# Fitting a nanobody to a helical face of a YqgF-like domain

A helix surfaced with alanine and glycine offers a binder few side chains to grip, so any contact depends on shape and on the polar groups around it. That was the problem at this site on a YqgF/RNase H-like domain-containing protein from Candidatus Peregrinibacteria. All structures and outcomes here are model predictions, and experiments might show different effects.

Target sequence: MSSPTVLGFDIGTRHTGVAIAFADSGMAVTKDTIDHTSNEELLASIGALVAQHHVKHCILGLPRLPGGEEGGQAAFVRSIGDKLAQKGMKVSYIDERYTTARNSQYDGNAAAACSILTIYLERTKNLT

Starting nanobody: EVQLVESGGGLVQAGGSLRLSCVASGITLSDDIMAWYRQPPGNERDWVATIVDGYTYYADSVKGRFTVSRDNAKNTLYLQMNSLEPEDTATYYCWDNDNDIWGQGTLVTVSS

Folding the sequences together gives this model.
């Protein structure tokens, strides 16, 4: 298998956008947004998707401040990523400033997650 | 050595019940993500149910009939299967995400 299935997330405080790229597809597609009231609920929902699709790798959008520094939103995202890694998943981050420049026409978290995952896929397809 | 061992499979009539067990050895079971999968004869392995902490999730085809649970003191994952249908015939596998390991499987055959 040359390209494994991966999940992409646009993590928010109450709603998290989800995208998936199935093995060897090369294309990110949207999944239902996760609506959550706690970090535990979000982590559990992500875990279910990981198990459902037998995913080894999660890609999280990282919301940096305009100057490139990480603020409170980025710290939150990293705390979720750290807990996912503690649960045995590989976690990678995509700087959301790249996604903002390309795809801001939609309000949905799913569209943002799809952009994050698309950027990841383009970067990995250019590697040997 | 890390192992997952499933048991509890067998032959059962449609409408019947079975409880599958998955016992871990060589590790403490992850308290985060564990799942049951099944592979029907001649088909690919399909996801059945997942437990993450206190949250459970099910494939649409088994909702309301199957219940996943975990006993961390016994290092065991369970799958209670009720109202079994012939389409539930499969080899059932336990999976632990943290170590990315599978058991050897236990066969469930549901006769009409």
């Amino acid at each position: 298998m040359s390209s494994p299935t991966v999940l992409g997330f646009d993590i928010g405080t109450r709603h998290t956008g989800v995208a998936i790229a199935f093995a060897d597809s090369g294309m990110a597609v949207t999944k239902d947004t996760i609506d959550h009231t706690s970090n535990e609920e979000l982590l559990a929902s992500i875990g279910a998707l990981v198990a459902q699709h037998h995913v080894k790798h999660c890609i999280l959008g990282l919301p940096r401040l305009p100057g490139g520094e990480e603020g409170g939103q980025a710290a939150f995202v990293r705390s979720i990523g750290d807990k996912l890694a503690q649960k045995g998943m590989k976690v990678s981050y995509i700087d959301e400033r790249y996604t903002t420049a390309r795809n801001s026409q939609y309000d949905g978290n799913a569209a943002a997650a799809c952009s994050i995952l698309t950027i990841y896929l383009e970067r990995t397809k250019n590697l040997t | 050595e890390v192992q997952l061992v499933e048991s509890g499979g067998g032959l059962v009539q449609a409408g019947g019940s079975l409880r599958l067990s998955c016992v871990a050895s060589g590790i403490t079971l992850s308290d985060d993500i564990m799942a049951w999968y099944r592979q029907p004869p001649g088909n690919e392995r399909d996801w059945v149910a997942t437990i993450v902490d206190g949250y459970t999730y099910y494939a649409d085809s088994v909702k309301g009939r199957f219940t996943v649970s975990r006993d961390n003191a016994k290092n065991t994952l369970y799958l209670q299967m009720n109202s079994l249908e012939p389409e539930d015939t499969a080899t059932y596998y336990c999976w632990d995400n943290d170590n990315d390991i599978w058991g050897q499987g236990t066969l469930v055959t549901v006769s009409s």

Numbering is sequential along each chain, not by an antibody scheme. Every edit is to the binder.

Initially, the binder's CDR2 lay along the target helix spanning E41 to Q52, with framework Y37 and W47 at its far end. CDR1 reached target G47 and K87, while CDR3 met target A51, H54, K56 and K87.

## Round 1: D32Y, Y55K, W95R, D100W

This set was flagged for a large predicted loss of affinity. No reliable pose emerged. The edits replaced two packing rings with positive charges and removed D100's salt bridge to target K56, but their effects could not be separated.

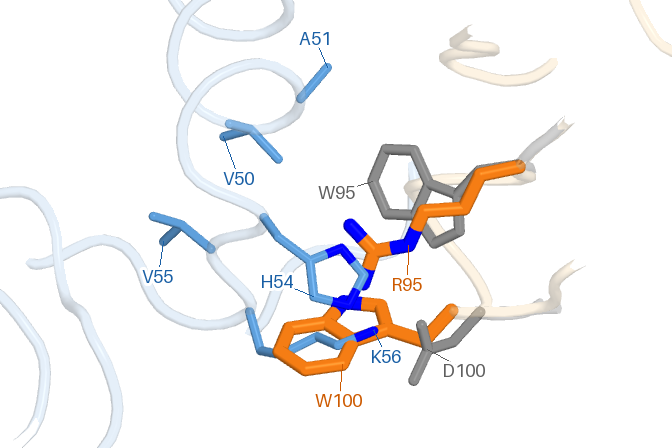
D100W and W95R, overlaid on the earlier pose near target A51, H54 and K56, with old side chains gray, new ones orange and target residues blue. Dashes in these pictures mark polar contacts in a single prediction; the text counts only contacts that most of the models share.

## Round 2: T50M, D53E, Y55F, D98N

The prediction marked these edits as strongly affinity-reducing. In CDR2, T50 had packed against target A51, and Y55 against target E41 and A44; D53 and D98 only grazed the target. The variant could not be placed confidently, leaving the cause open.

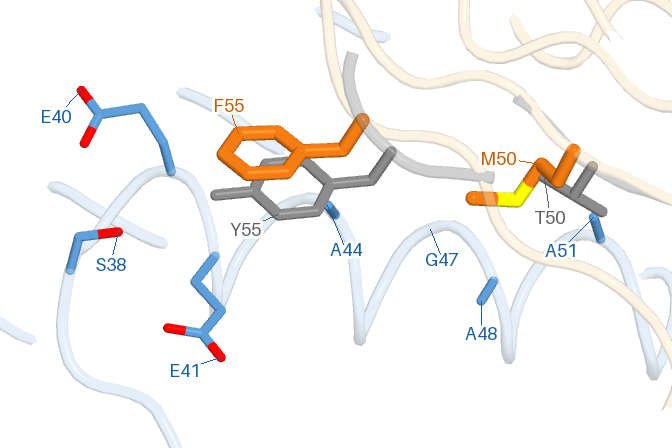
T50M and Y55F near target E41, A44 and A51.

## Round 3: D32A, D53G, N97D, D100N

Against the working design, the computed outcome was a large loss. No dependable pose was found. Possibly it mattered that N97D removed the hydrogen-bond donor facing target K87's backbone, or that D100N removed the charge paired with target K56.

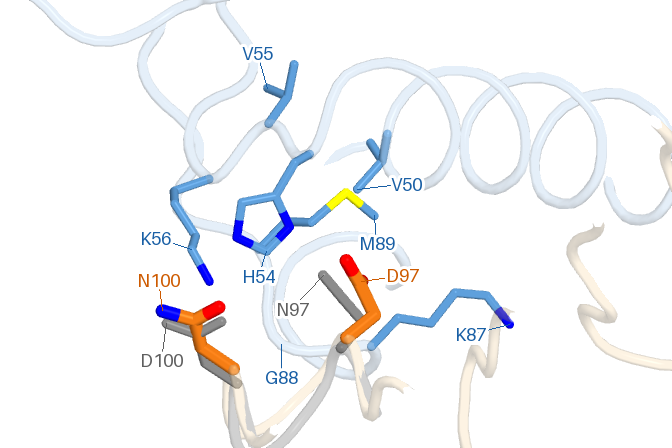
N97D and D100N, overlaid on the earlier pose near target K56 and K87.

## Round 4: V52I

With V52I, the target was predicted to be engaged far worse. The CDR2 valine had rested on target A44 and G47. One added carbon left the pose uncertain, which the original contacts did not explain.

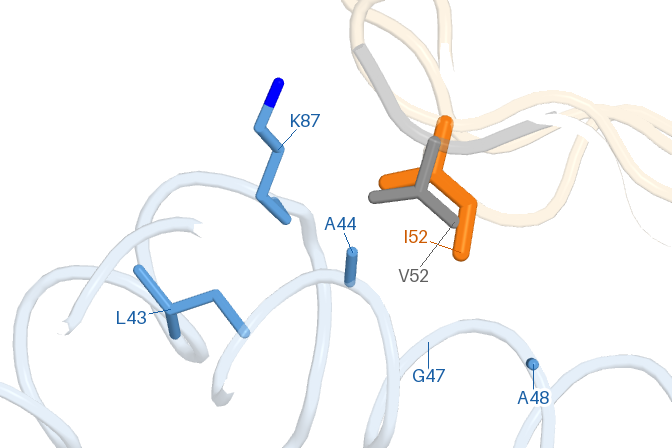
V52I near target A44 and G47.

## Round 5: Y55S

Y55S was predicted to be very detrimental to binding. The tyrosine had covered target E41 and A44, and the serine variant had no convincing pose. Serine keeps a hydroxyl but lacks a ring, suggesting that the broad packing surface mattered.

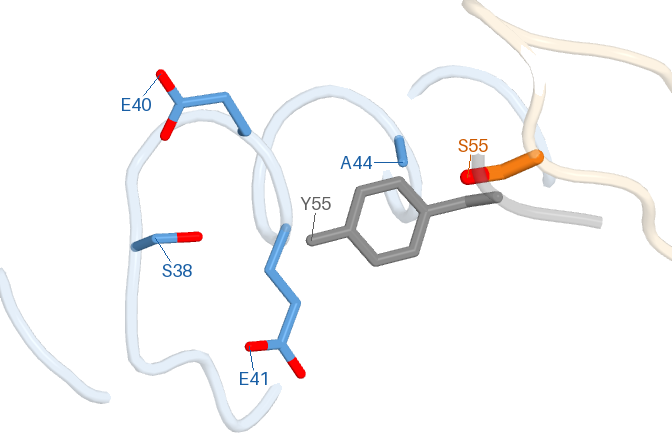
Y55S near target E41 and A44.

## Round 6: I33V

I33V drew a flag for a steep predicted drop in affinity. This CDR1 isoleucine had touched target G47 and K87; with valine, the placement became unreliable. Glycine has no side chain to meet the binder halfway, so the shorter residue may have left a gap.

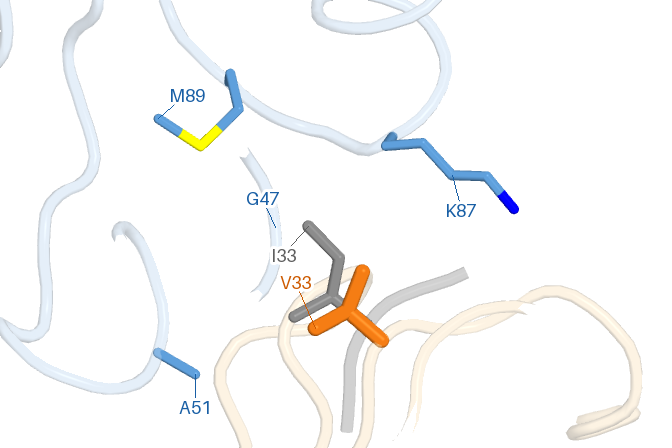
I33V near target G47 and K87.

## Round 7: T50V, V52Y, Y57F, N97W

Together, these edits were modelled as roughly affinity-neutral. Binder V50 shifted from target A51 to G47 and A48, and Y52 packed on target L43 and A44. W97 kept the bond to target K87's backbone and spread across target G47, V50, K87 and M89. Binder Y55 gained a hydrogen bond to target S38.

However, F57, lacking a hydroxyl, lost the hydrogen bonds to target S45, and binder W95 and W102 left target H54. Gains and losses may have cancelled. The starting sequence remained the working design.

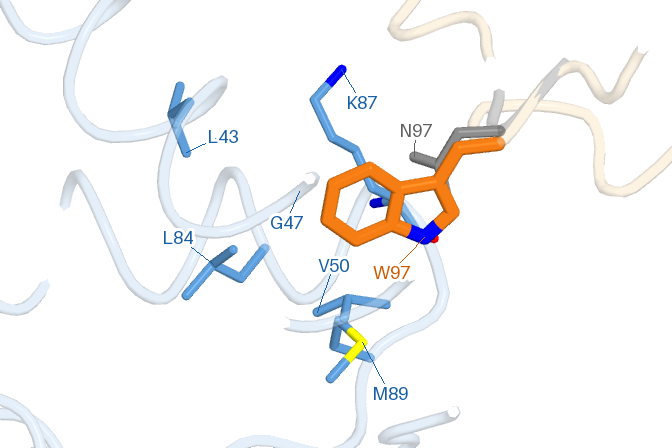
N97W near target G47, V50, K87 and M89, with the old binder overlaid on the new pose.

## Round 8: D98S

Relative to the working design, the predicted result was a large gain. In CDR3, the aspartate had brushed target K87 and G88, and the serine only brushed target K56 and K87. Such faint contacts did not explain the effect, though a small neutral residue may have let the acidic loop settle better. D98S was carried forward.

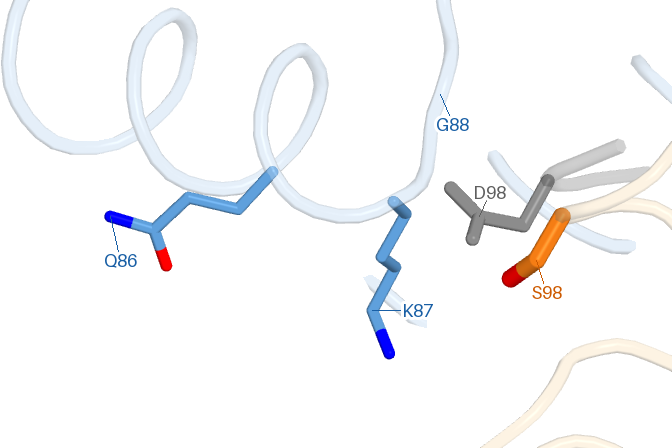
D98S near target Q86, K87 and G88.

## Round 9: V52T, D53E, Y55F, N97D

Carrying these edits, the nanobody was expected to engage the target much worse. No trustworthy pose remained. In the new working design, N97 hydrogen-bonded to both target K56 and the backbone of K87. Losing its donor was one possible cause; placing polar threonine against target A44 was another.

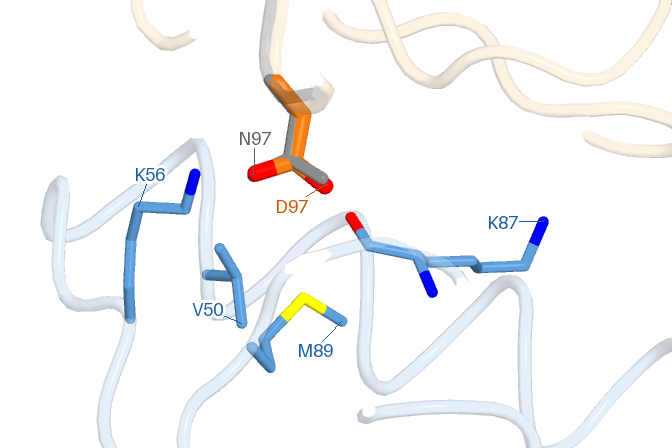
N97D, overlaid on the earlier pose near target K56 and K87.

## Round 10: D100E

In the model, D100E was highly detrimental to binding. By now D100 only skimmed target H54 and K56. The longer glutamate formed a salt bridge with that lysine, and binder D31's backbone bonded to target K87. These additions did not account for the loss: a new salt bridge was no guarantee of improvement.

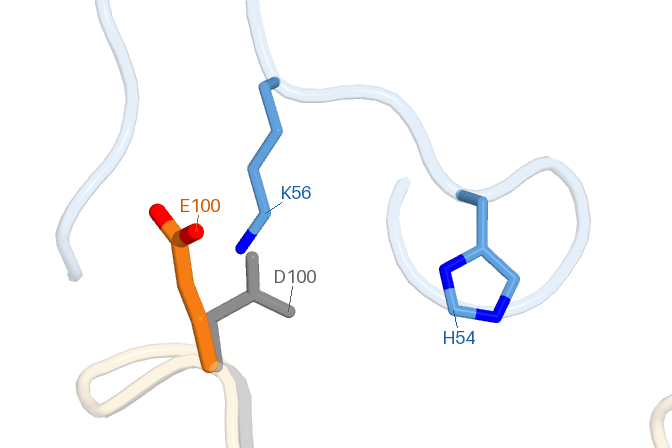
D100E near target H54 and K56.

## Round 11: W95R

The flag on W95R was a large predicted affinity loss. The CDR3 tryptophan had packed against target A51 and H54, and the variant lacked a credible pose. In this setting, a flexible, charged chain apparently could not replace the flat ring.

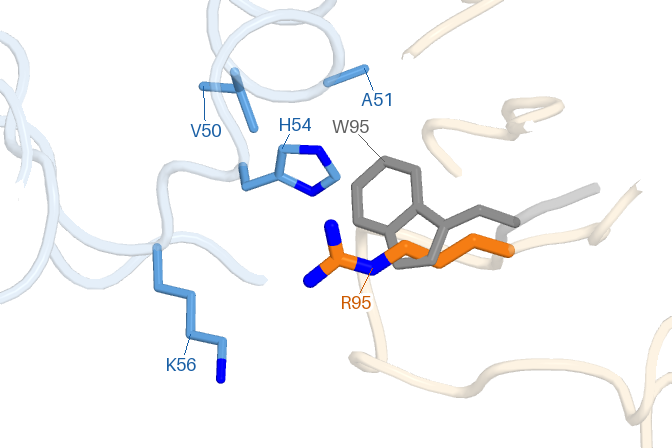
W95R near target A51 and H54.

## Round 12: D32H

D32H came out as essentially neutral for predicted affinity. Neither residue made lasting target contact from this CDR1 position, consistent with the outcome, although binder S98 gained a hydrogen bond to target K87's backbone. The edit was not kept.

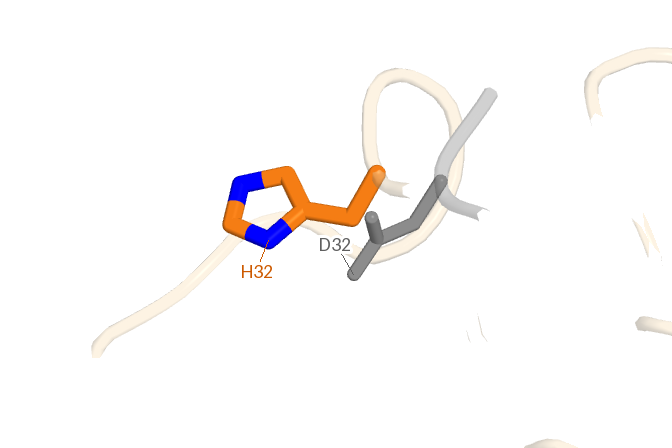
D32H, with no target residue close enough to draw.

## Round 13: N97R

The computed binding outcome was a heavy loss against the working design. The asparagine had bonded to target K56 and K87, and no secure pose replaced that arrangement. Since tryptophan had been accommodated in round 7, positive charge between lysines seemed a likelier problem than size.

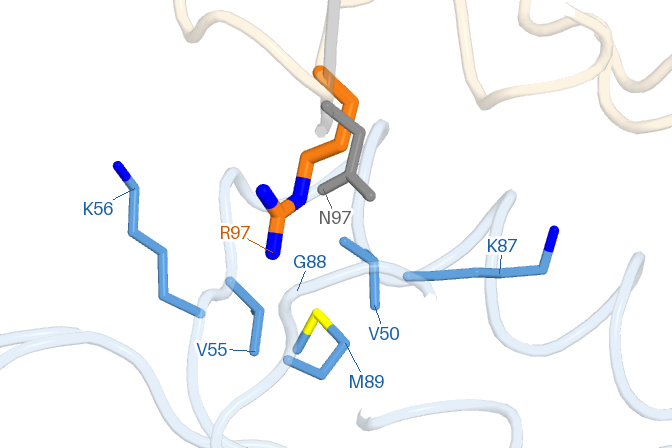
N97R near target K56 and K87.

## Round 14: Y55N

With Y55N in place, modelled engagement was far worse. Asparagine kept contact with target A44 but not E41, and neighbouring binder Y57 lost its hydrogen bonds to target S45. The ring at 55 may therefore also have helped position Y57.

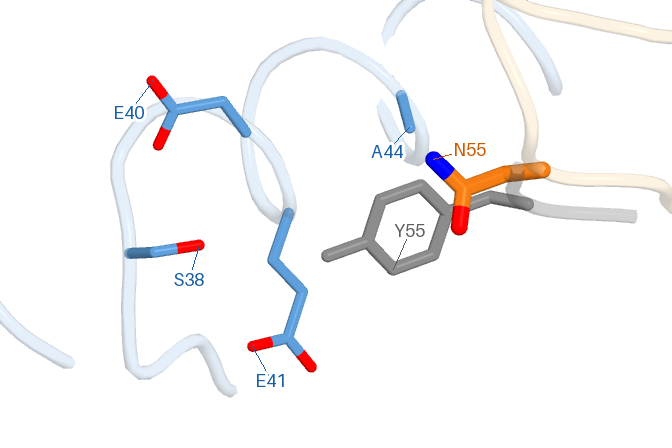
Y55N near target E41 and A44.

## Round 15: D31S, I33Y, T50I, Y57N

This combination was predicted to harm binding severely. D31 had no steady contact, but the other edits altered packing along the target helix, including Y57's cover of target A44, S45 and A48. With the pose unresolved, no single edit could be blamed.

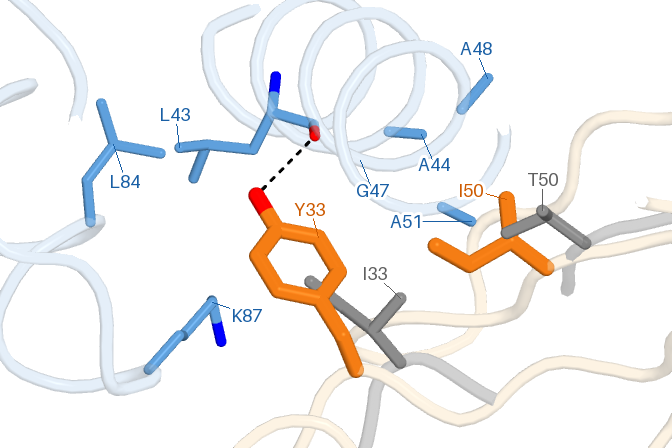
I33Y and T50I near target G47, A51 and K87.

## Round 16: I33W, V52I, G54S, W95R

These edits were flagged for a predicted affinity gain. W33 retained target G47 and K87 and added target V50, L84 and M89, a largely hydrophobic patch suited to a broad ring. I52 touched target G47 as well as A44, R95 traded tryptophan's packing for a hydrogen bond to target H54, and S54 made no steady contact.

Elsewhere, binder Y37 gained packing on target H54, T50 left target A51, and N97 lost backbone-mediated bonds to target K56 and K87. V52I and W95R had each been costly alone, so context evidently mattered. W33 was a plausible contributor but was never tested separately. All four edits were kept.

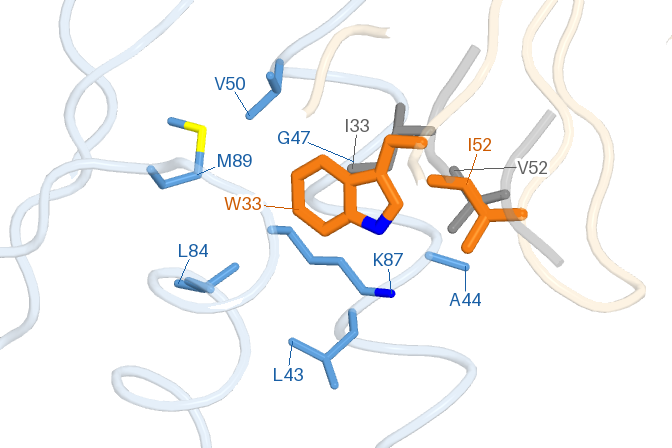
I33W and V52I near target A44, G47, V50, L84, K87 and M89.

## The final design

The best design combined I33W, V52I, G54S, W95R and D98S. It was predicted to bind far better than the start, with moderate confidence in its interface.

Final nanobody: EVQLVESGGGLVQAGGSLRLSCVASGITLSDDWMAWYRQPPGNERDWVATIIDSYTYYADSVKGRFTVSRDNAKNTLYLQMNSLEPEDTATYYCRDNSNDIWGQGTLVTVSS

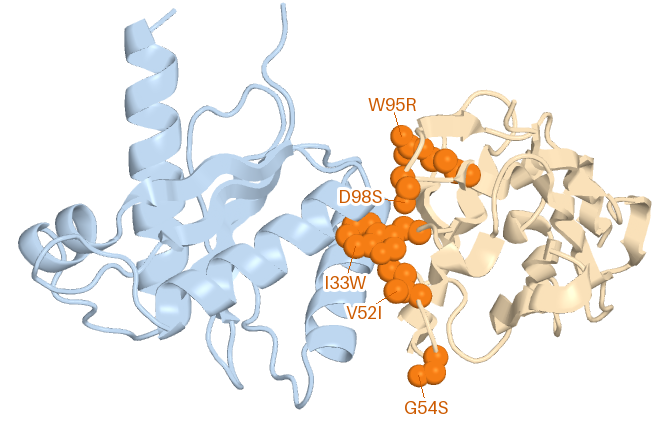
The final complex, with the target pale blue, the binder pale orange and changed side chains as orange spheres.

## What this target wants

The predictions favored broad side chains over the target's small helical residues: binder Y55 and Y57 around target A44, with Y57's hydroxyl at target S45, and framework Y37 and W47 at target A51. Hydrophobic residues at binder 33 and 52 covered target G47, with W33 extending toward target L84 and M89.

At the polar edge, they favored small, neutral S98 by target K87, N97 nearby and short, acidic D100 facing target K56. They disfavored shrinking binder 33 or 55, placing arginine at 97 and lengthening 100. I52 and R95 were favored only within the final combination, not as individual edits.